User: The target is a DUF2835 family protein from Gammaproteobacteria: MSNPGPAVSSIDVRLSIPAQEYLRLYQSGVANVSAVAVDGRRVQFPSRALRPFVTHQGVVGMFRLYLDEDNRLVNLVRV

The starting binder is a nanobody: QVQLQESGGGLVQAGGSLRLSCAASGSITNVLAMTWYRQAPGKQREWVATMWDFGGSDYASSVEGRFTLSRDNAKNTVYLQMNSLKPEDTAVYYCNLDTNTDDYWGQGTQVTVSS

Folding the sequences together gives this model.
Amino acid sequence: MSNPGPAVSSIDVRLSIPAQEYLRLYQSGVANVSAVAVDGRRVQFPSRALRPFVTHQGVVGMFRLYLDEDNRLVNLVRV
Amino acid sequence: QVQLQESGGGLVQAGGSLRLSCAASGSITNVLAMTWYRQAPGKQREWVATMWDFGGSDYASSVEGRFTLSRDNAKNTVYLQMNSLKPEDTAVYYCNLDTNTDDYWGQGTQVTVSS
């Protein structure tokens, strides 16, 4: 499965990733973020999906992950 | 499309200095960061330094205090000033431009530091 299909579900996560933590993506090439969703599920998704939301404070806020039938990330938005 | 071109490499004696440039051409929007990496023969690529679009820079401990990032926004160019060079700094240096959607790589520039 090379491309995600249409979104069929969503998961909300609260993130508070300091800028120094995000820097590790460039230092070591770590590809995924792991988080616990609002509903308690553990989720893992590509860290580069957070690019639009990075500031000097890192990545902070409530985010909605839209997932396809294979649980691949279709889109990520701030809510 | 964005294209990156590194320049400024060459042969220098230990203790010397070089300034590398990474010039970007094409339509550049939504930049997040510009990063220098280096790779010596037979070794894994090593992170050197990152300059953030929102301000500030971070350096690998092996180069901190010796290397300095700067930029010229009018020329869409980022510089790596390398001072007090050591033979272990010998490598091909690559720049990487990270945007909201994609990342781009240059072709690299060779730096050779002789003792």

Where do they meet?

Advisor: The structures and binding outcomes here are in silico predictions, not measurements. Numbering runs sequentially along each chain, not by an antibody scheme.

The target offers a helical face bearing Tyr22, Leu23, Tyr26 and Gln27, and a stretch from Arg51 to His56 that runs from helix into loop. The binder covers the helical face with Ala33, Trp47, Thr50, Trp52 and Asp58, while its Tyr37 and Asp98 hydrogen-bond to target Tyr26. Binder Leu32 and Phe54 lie against the other stretch, and Asp98 and Asp103, in CDR3, form salt bridges with target Arg51.

User: With that design as the reference, evaluate the effect of the binder swap F54I on affinity.

Advisor: Predicted affinity decreases. In CDR2, Phe54 rests against target Thr55 and His56. Branched isoleucine may fit there less well than a flat ring, but the mutant has no reliable pose to confirm this.

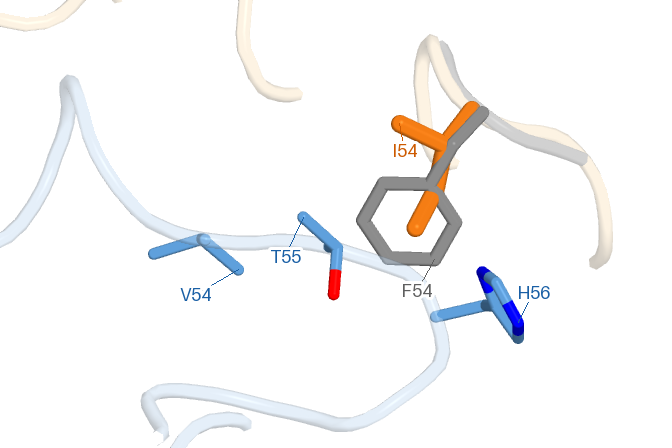
F54I laid onto the reference pose near target Val54, Thr55 and His56, with the old side chain gray, the new one orange and target residues blue. Dashes in these pictures mark polar contacts in a single prediction; the text counts only contacts that most of the models share.

User: Tell me whether W52F affects binding.

Advisor: It seems to: predicted binding weakens. Trp52, also in CDR2, covers target Tyr22, Leu23 and Tyr26. Phenylalanine offers a smaller, still rigid ring, but this mutant cannot be placed with confidence, so the cause is unclear.

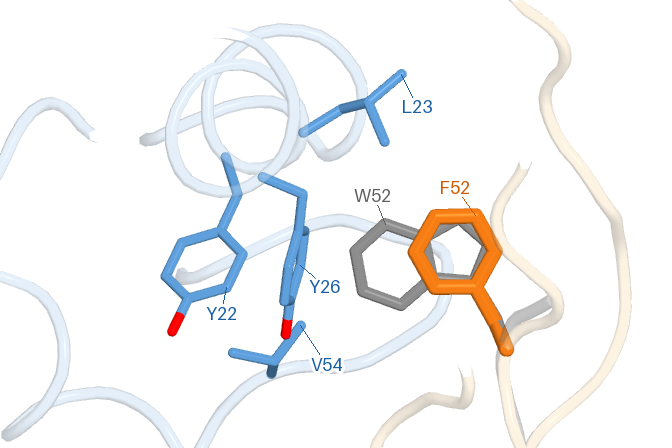
W52F laid onto the reference pose near target Tyr22, Leu23, Tyr26 and Val54.

User: Is F54Y tolerated without loss of affinity?

Advisor: No, predicted affinity drops. The swap only adds a hydroxyl to the ring beside target Thr55 and His56, yet the pose becomes uncertain, leaving no contacts to explain the loss.

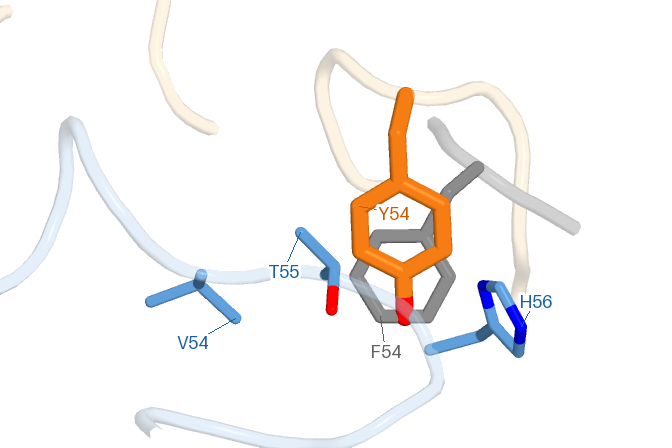
F54Y near target Val54, Thr55 and His56.

User: Evaluate the effect of F54Q.

Advisor: Computed affinity decreases. A flexible, polar amide replaces the ring against target Thr55 and His56, plausibly giving up useful packing, though again no dependable pose emerges.

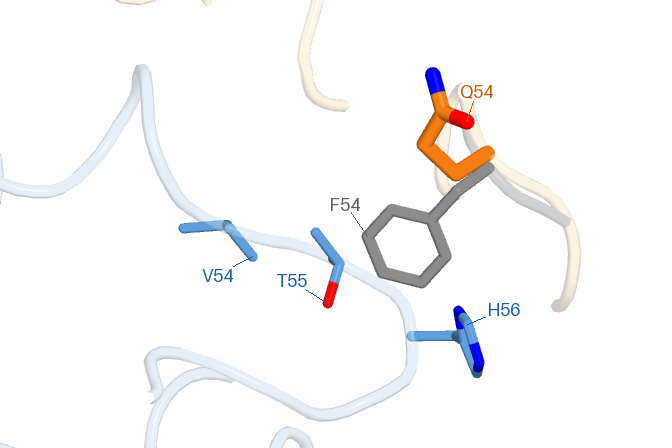
F54Q laid onto the reference pose near target Val54, Thr55 and His56.

User: Does W52M affect how the binder binds?

Advisor: It seems to: predicted binding improves greatly, and this mutant becomes the reference. Met52 keeps tryptophan's contacts with target Leu23 and Tyr26, though not Tyr22. Binder Trp47 also leaves target Leu23, and Asn100 eases off target Pro52. Added contacts therefore don't explain the gain; a flexible hydrophobic chain may simply settle against this helix better than either ring.

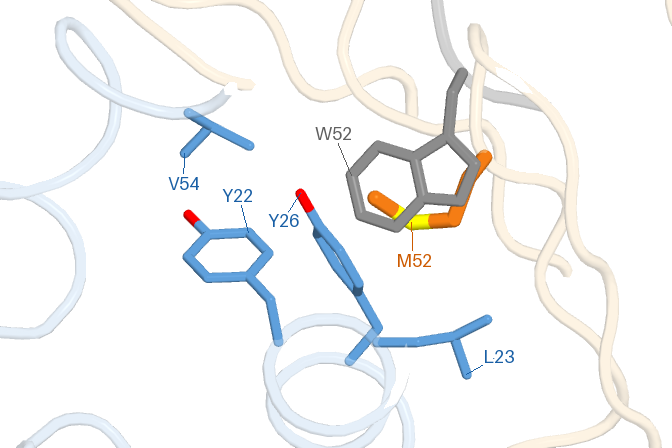
W52M near target Tyr22, Leu23, Tyr26 and Val54.

User: Are L32R and D102N tolerated together?

Advisor: No, predicted affinity falls. In CDR1, Leu32's packing against target Arg51 and Val54 gives way to hydrogen bonds from Arg32 to their backbone. In CDR3, Asn102 bonds through its backbone to that arginine, which Asp102 only grazed. Meanwhile, binder Thr101 loses its bond there and Asp58 leaves target Leu23. Extra positive charge near an arginine may be costly, but neither swap can be singled out.

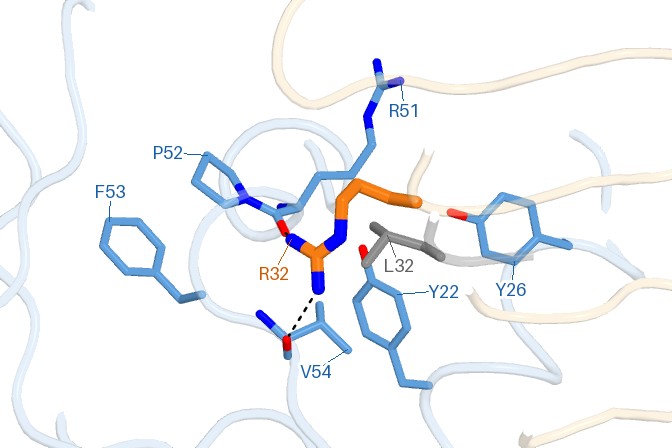
L32R near target Tyr22, Tyr26, Arg51, Pro52, Phe53 and Val54.

User: Evaluate the effect of D102S.

Advisor: There is no discernible effect on predicted affinity. Both residues merely brush target Arg51, so this charge seems dispensable. Binder Phe54 loses a contact with target Ala19 at no evident cost, and the reference stays.

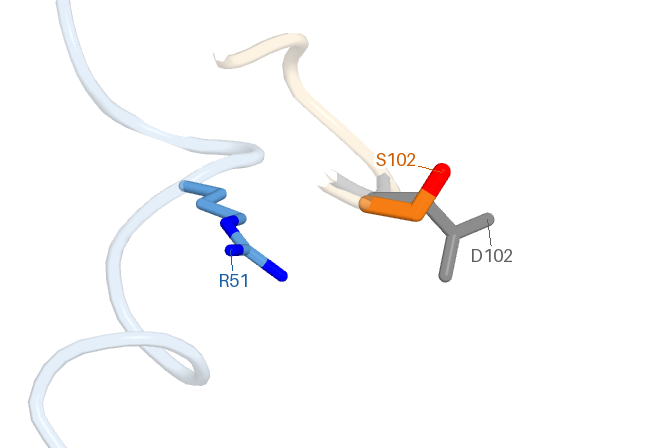
D102S near target Arg51.

User: Tell me whether T99G affects binding.

Advisor: It seems to: modelled binding weakens. Thr99, in CDR3, hardly reaches target Arg51, whereas Gly99 hydrogen-bonds to it through the backbone. Some packing appears elsewhere, but binder Asp103 loses its salt bridge to that arginine. Glycine may loosen the loop enough to outweigh the new contacts.

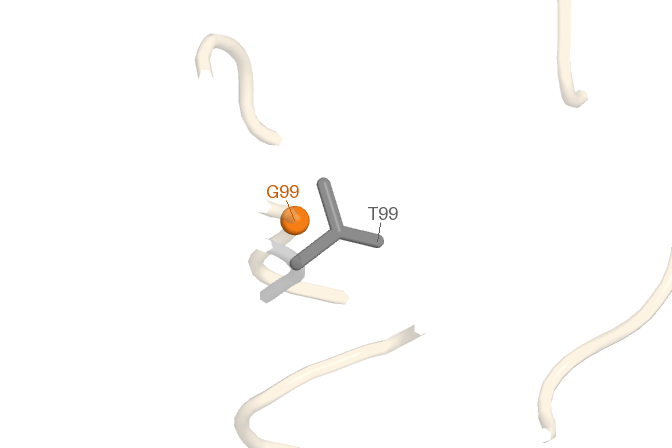
T99G, with no target residue close enough to be drawn.

User: Is L32D tolerated?

Advisor: No, predicted affinity falls sharply, and the pose is no longer trustworthy. An acid near target Arg51 might look attractive, but Leu32 packs against that residue and target Val54. The spot probably needs a nonpolar surface, and burying a carboxylate is expensive.

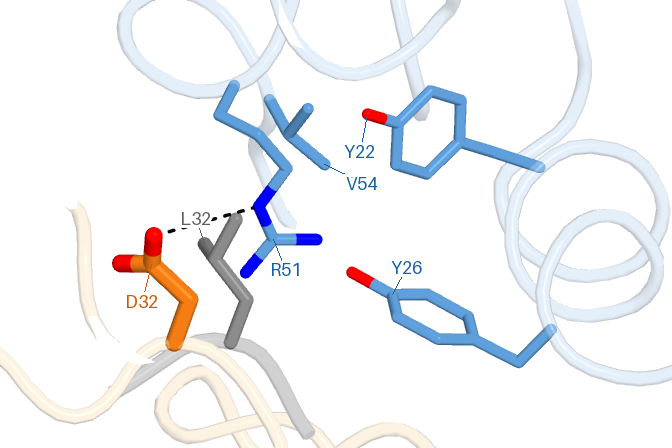
L32D near target Tyr22, Tyr26, Arg51 and Val54.

User: Evaluate the effect of D103N.

Advisor: Predicted affinity decreases. Asparagine is similar in shape but uncharged, so the salt bridge to target Arg51 dwindles to a glancing contact. Binder Thr101 also loses its backbone bond to that arginine. The charge probably helps hold CDR3 in place in this reference.

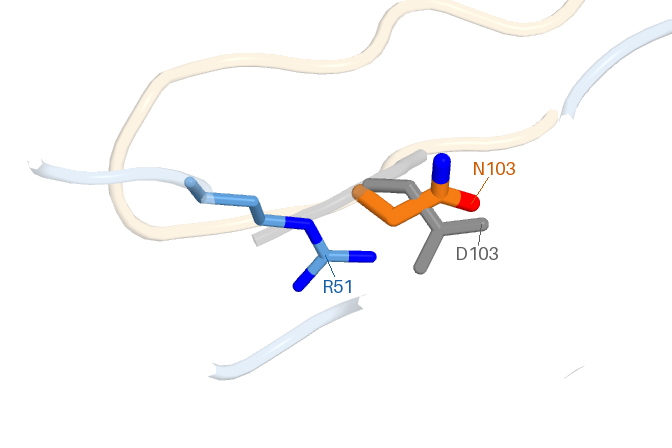
D103N near target Arg51.

User: Does N100V affect binding?

Advisor: It doesn't appear to in the prediction, so the reference stands. Asn100 skims target Arg51 and Pro52, while nonpolar Val100 packs against the proline. Binder Asp58 gains a hydrogen bond to target Gln20, but Leu32 leaves target Val54, and these changes may cancel.

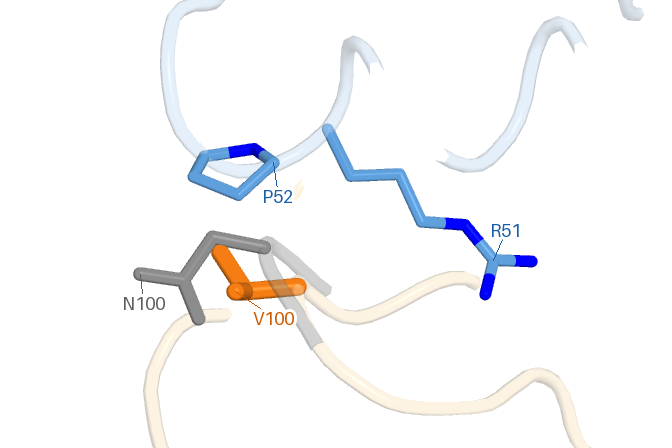
N100V near target Arg51 and Pro52.

User: Are L32H and T50D tolerated together?

Advisor: No, computed affinity drops steeply, with no credible pose. Histidine brings polarity to Leu32's place against target Arg51 and Val54. Aspartate puts a charge where Thr50, in CDR2, meets target Leu23 and Tyr26. Either could spoil nonpolar packing, and their effects cannot be separated.

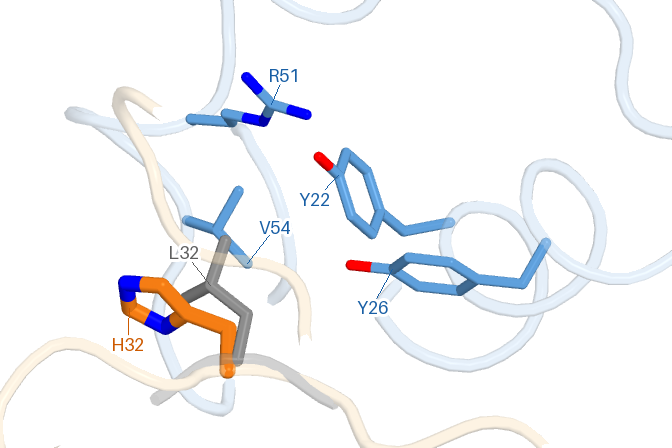
L32H laid onto the reference pose near target Tyr22, Tyr26, Arg51 and Val54.

User: Evaluate the effect of F54L.

Advisor: Predicted affinity decreases greatly. In this reference, Phe54 spans target Ala19, Val54, Thr55 and His56. Leucine retains only Thr55 and His56, and a new backbone hydrogen bond to the histidine does not compensate. Hydrophobicity alone seems insufficient without a ring's breadth.

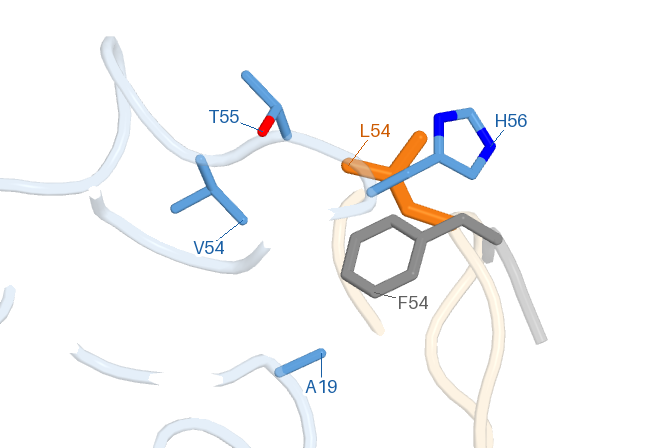
F54L near target Ala19, Val54, Thr55 and His56.

User: Tell me whether N100H affects binding.

Advisor: It seems to: predicted binding improves, making this the new reference. Where asparagine made only faint contact, His100 hydrogen-bonds to the backbone of target Arg51 and packs against both it and Val54. Binder Leu32 shifts from target Arg51 toward Tyr22. Histidine's ability to pack and hydrogen-bond at once may be its advantage over asparagine and valine.

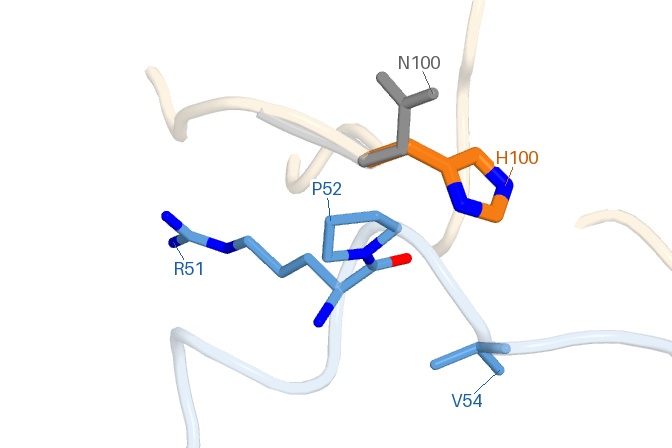
N100H near target Arg51, Pro52 and Val54.

User: Is G56S tolerated?

Advisor: Yes, with predicted affinity essentially unchanged, and the reference stays. Gly56, in CDR2, just brushes target Leu23, and serine only brushes that residue and Gln20. Binder Leu32 regains target Arg51. There seems to be room for a side chain at binder position 56, but serine adds little.

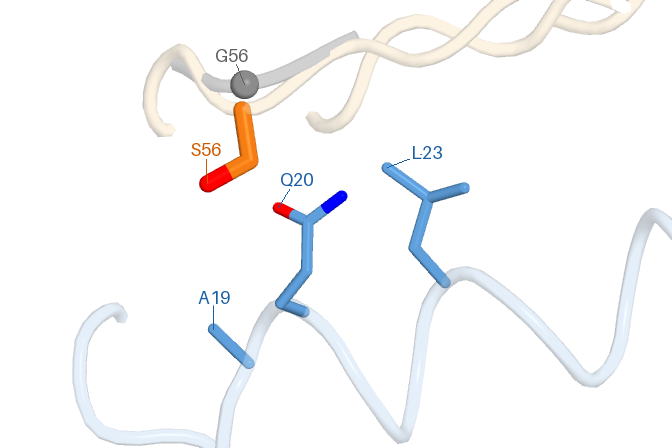
G56S near target Ala19, Gln20 and Leu23.

User: Evaluate the effect of M52W with D53G.

Advisor: Modelled affinity decreases. Trp52 touches target Tyr22, Leu23 and Tyr26, as Met52 does in this reference, and binder position 53 makes no lasting contact either way. However, binder Leu32, Thr50 and His100 lose packing with target Tyr22, Tyr26 and Val54, respectively. The bulky ring may displace its neighbours, consistent with methionine's earlier advantage, though glycine could also unsettle CDR2.

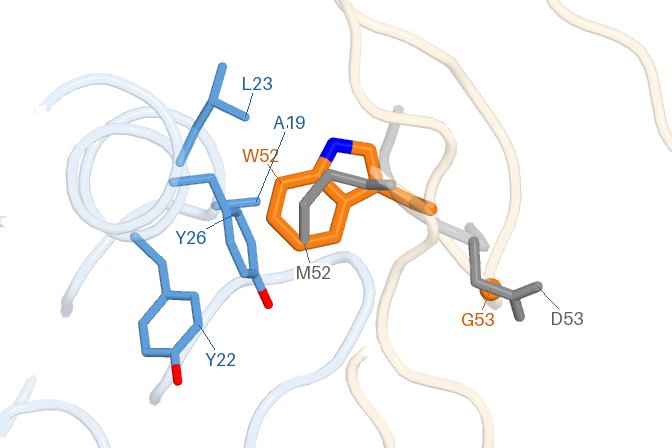
M52W and D53G near target Ala19, Tyr22, Leu23 and Tyr26.

User: Do L32V and G56L together affect binding?

Advisor: They seem to: predicted binding improves greatly, and the double mutant becomes the reference. Val32 packs against target Arg51 and Val54, where Leu32 met Tyr22 and Val54. Leu56 lies across target Ala19, Gln20 and Leu23, a surface glycine left largely bare, and binder Asp58 gains a hydrogen bond to Gln20.

CDR3 rearranges too. Thr99 and His100 now bond to target Arg51 through their backbones, while His100 gives up its earlier bond and its contact with target Val54. Asp103 loses its salt bridge, so that pairing is apparently not essential. Covering more helix is a plausible source of the gain, but neither swap is tested alone.

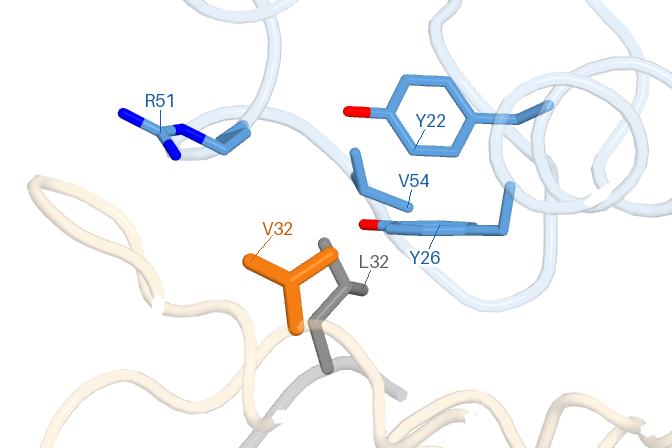
L32V near target Tyr22, Tyr26, Arg51 and Val54.

User: Is F54Y tolerated in this reference?

Advisor: Yes, with about the same predicted affinity, so Phe54 stays. Tyrosine keeps target Thr55 and His56 but loses Ala19. The same swap scored worse in the starting design; perhaps the surrounding interface now accommodates the hydroxyl better.

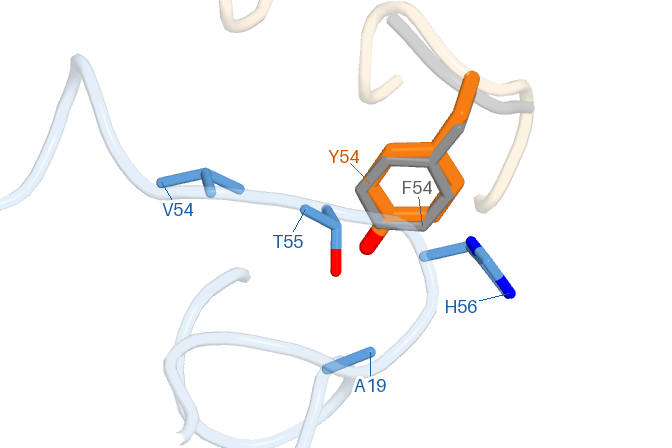
F54Y near target Ala19, Val54, Thr55 and His56.

User: Evaluate the effect of D58I.

Advisor: Predicted affinity decreases sharply. Isoleucine preserves Asp58's packing against target Leu23 but cannot hydrogen-bond to Gln20, and binder Met52 loses target Tyr26. This edge of CDR2 seems to need a polar partner more than extra hydrophobic bulk.

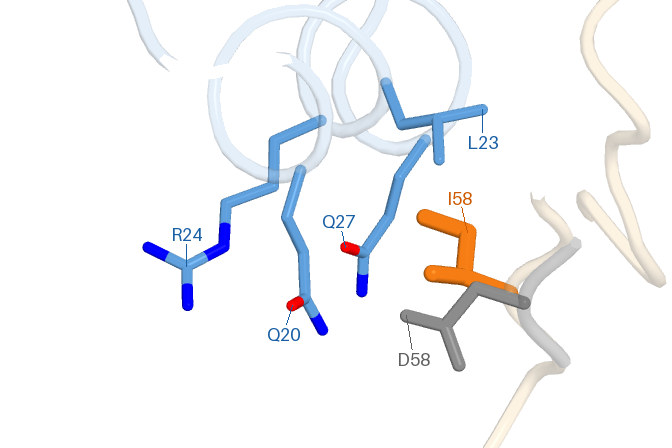
D58I near target Gln20, Leu23, Arg24 and Gln27.

User: Which design comes out best overall?

Advisor: The one carrying L32V, W52M, G56L and N100H, which has a confidently modelled interface and is predicted to bind far better than the start: QVQLQESGGGLVQAGGSLRLSCAASGSITNVVAMTWYRQAPGKQREWVATMMDFGLSDYASSVEGRFTLSRDNAKNTVYLQMNSLKPEDTAVYYCNLDTHTDDYWGQGTQVTVSS

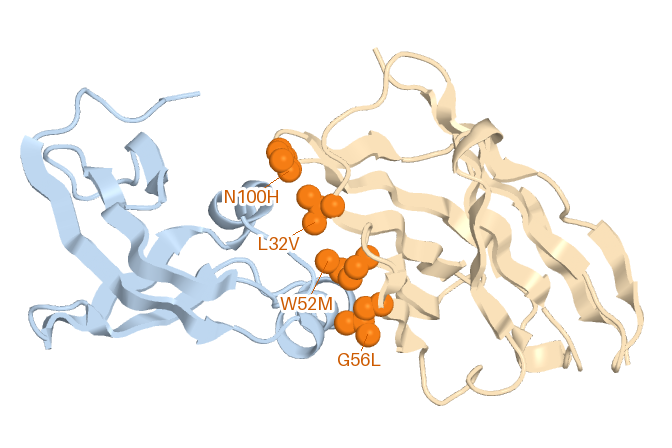
The whole final complex, with the target pale blue, the binder pale orange and side chains that differ from the start as orange spheres.

User: What does this target want from a binder?

Advisor: The predictions favor well-fitted nonpolar cover for the target helix from Ala19 to Tyr26. That means flexible methionine at binder position 52 and, on the evidence of a paired swap, leucine at 56. Binder Asp58 borders this patch with a hydrogen bond to target Gln20. Binder Ala33, Tyr37, Thr50 and Asp98 surround target Tyr26, and Trp47 meets Gln27, though none of these is tested alone.

For the target's Arg51 to His56 stretch, they favor valine or leucine at binder position 32 and an aromatic ring at 54, most consistently phenylalanine. Target Arg51 is best met by CDR3, with Asp98's salt bridge, backbone hydrogen bonds from positions 99 to 101, and histidine at 100, which also packs against target Pro52.

On the binder, the predictions argue against charged or polar residues at 32, rigid rings at 52, non-aromatic residues at 54, isoleucine at 58 and glycine at 99. They also favor keeping Asp103, although its salt bridge is absent from the final model.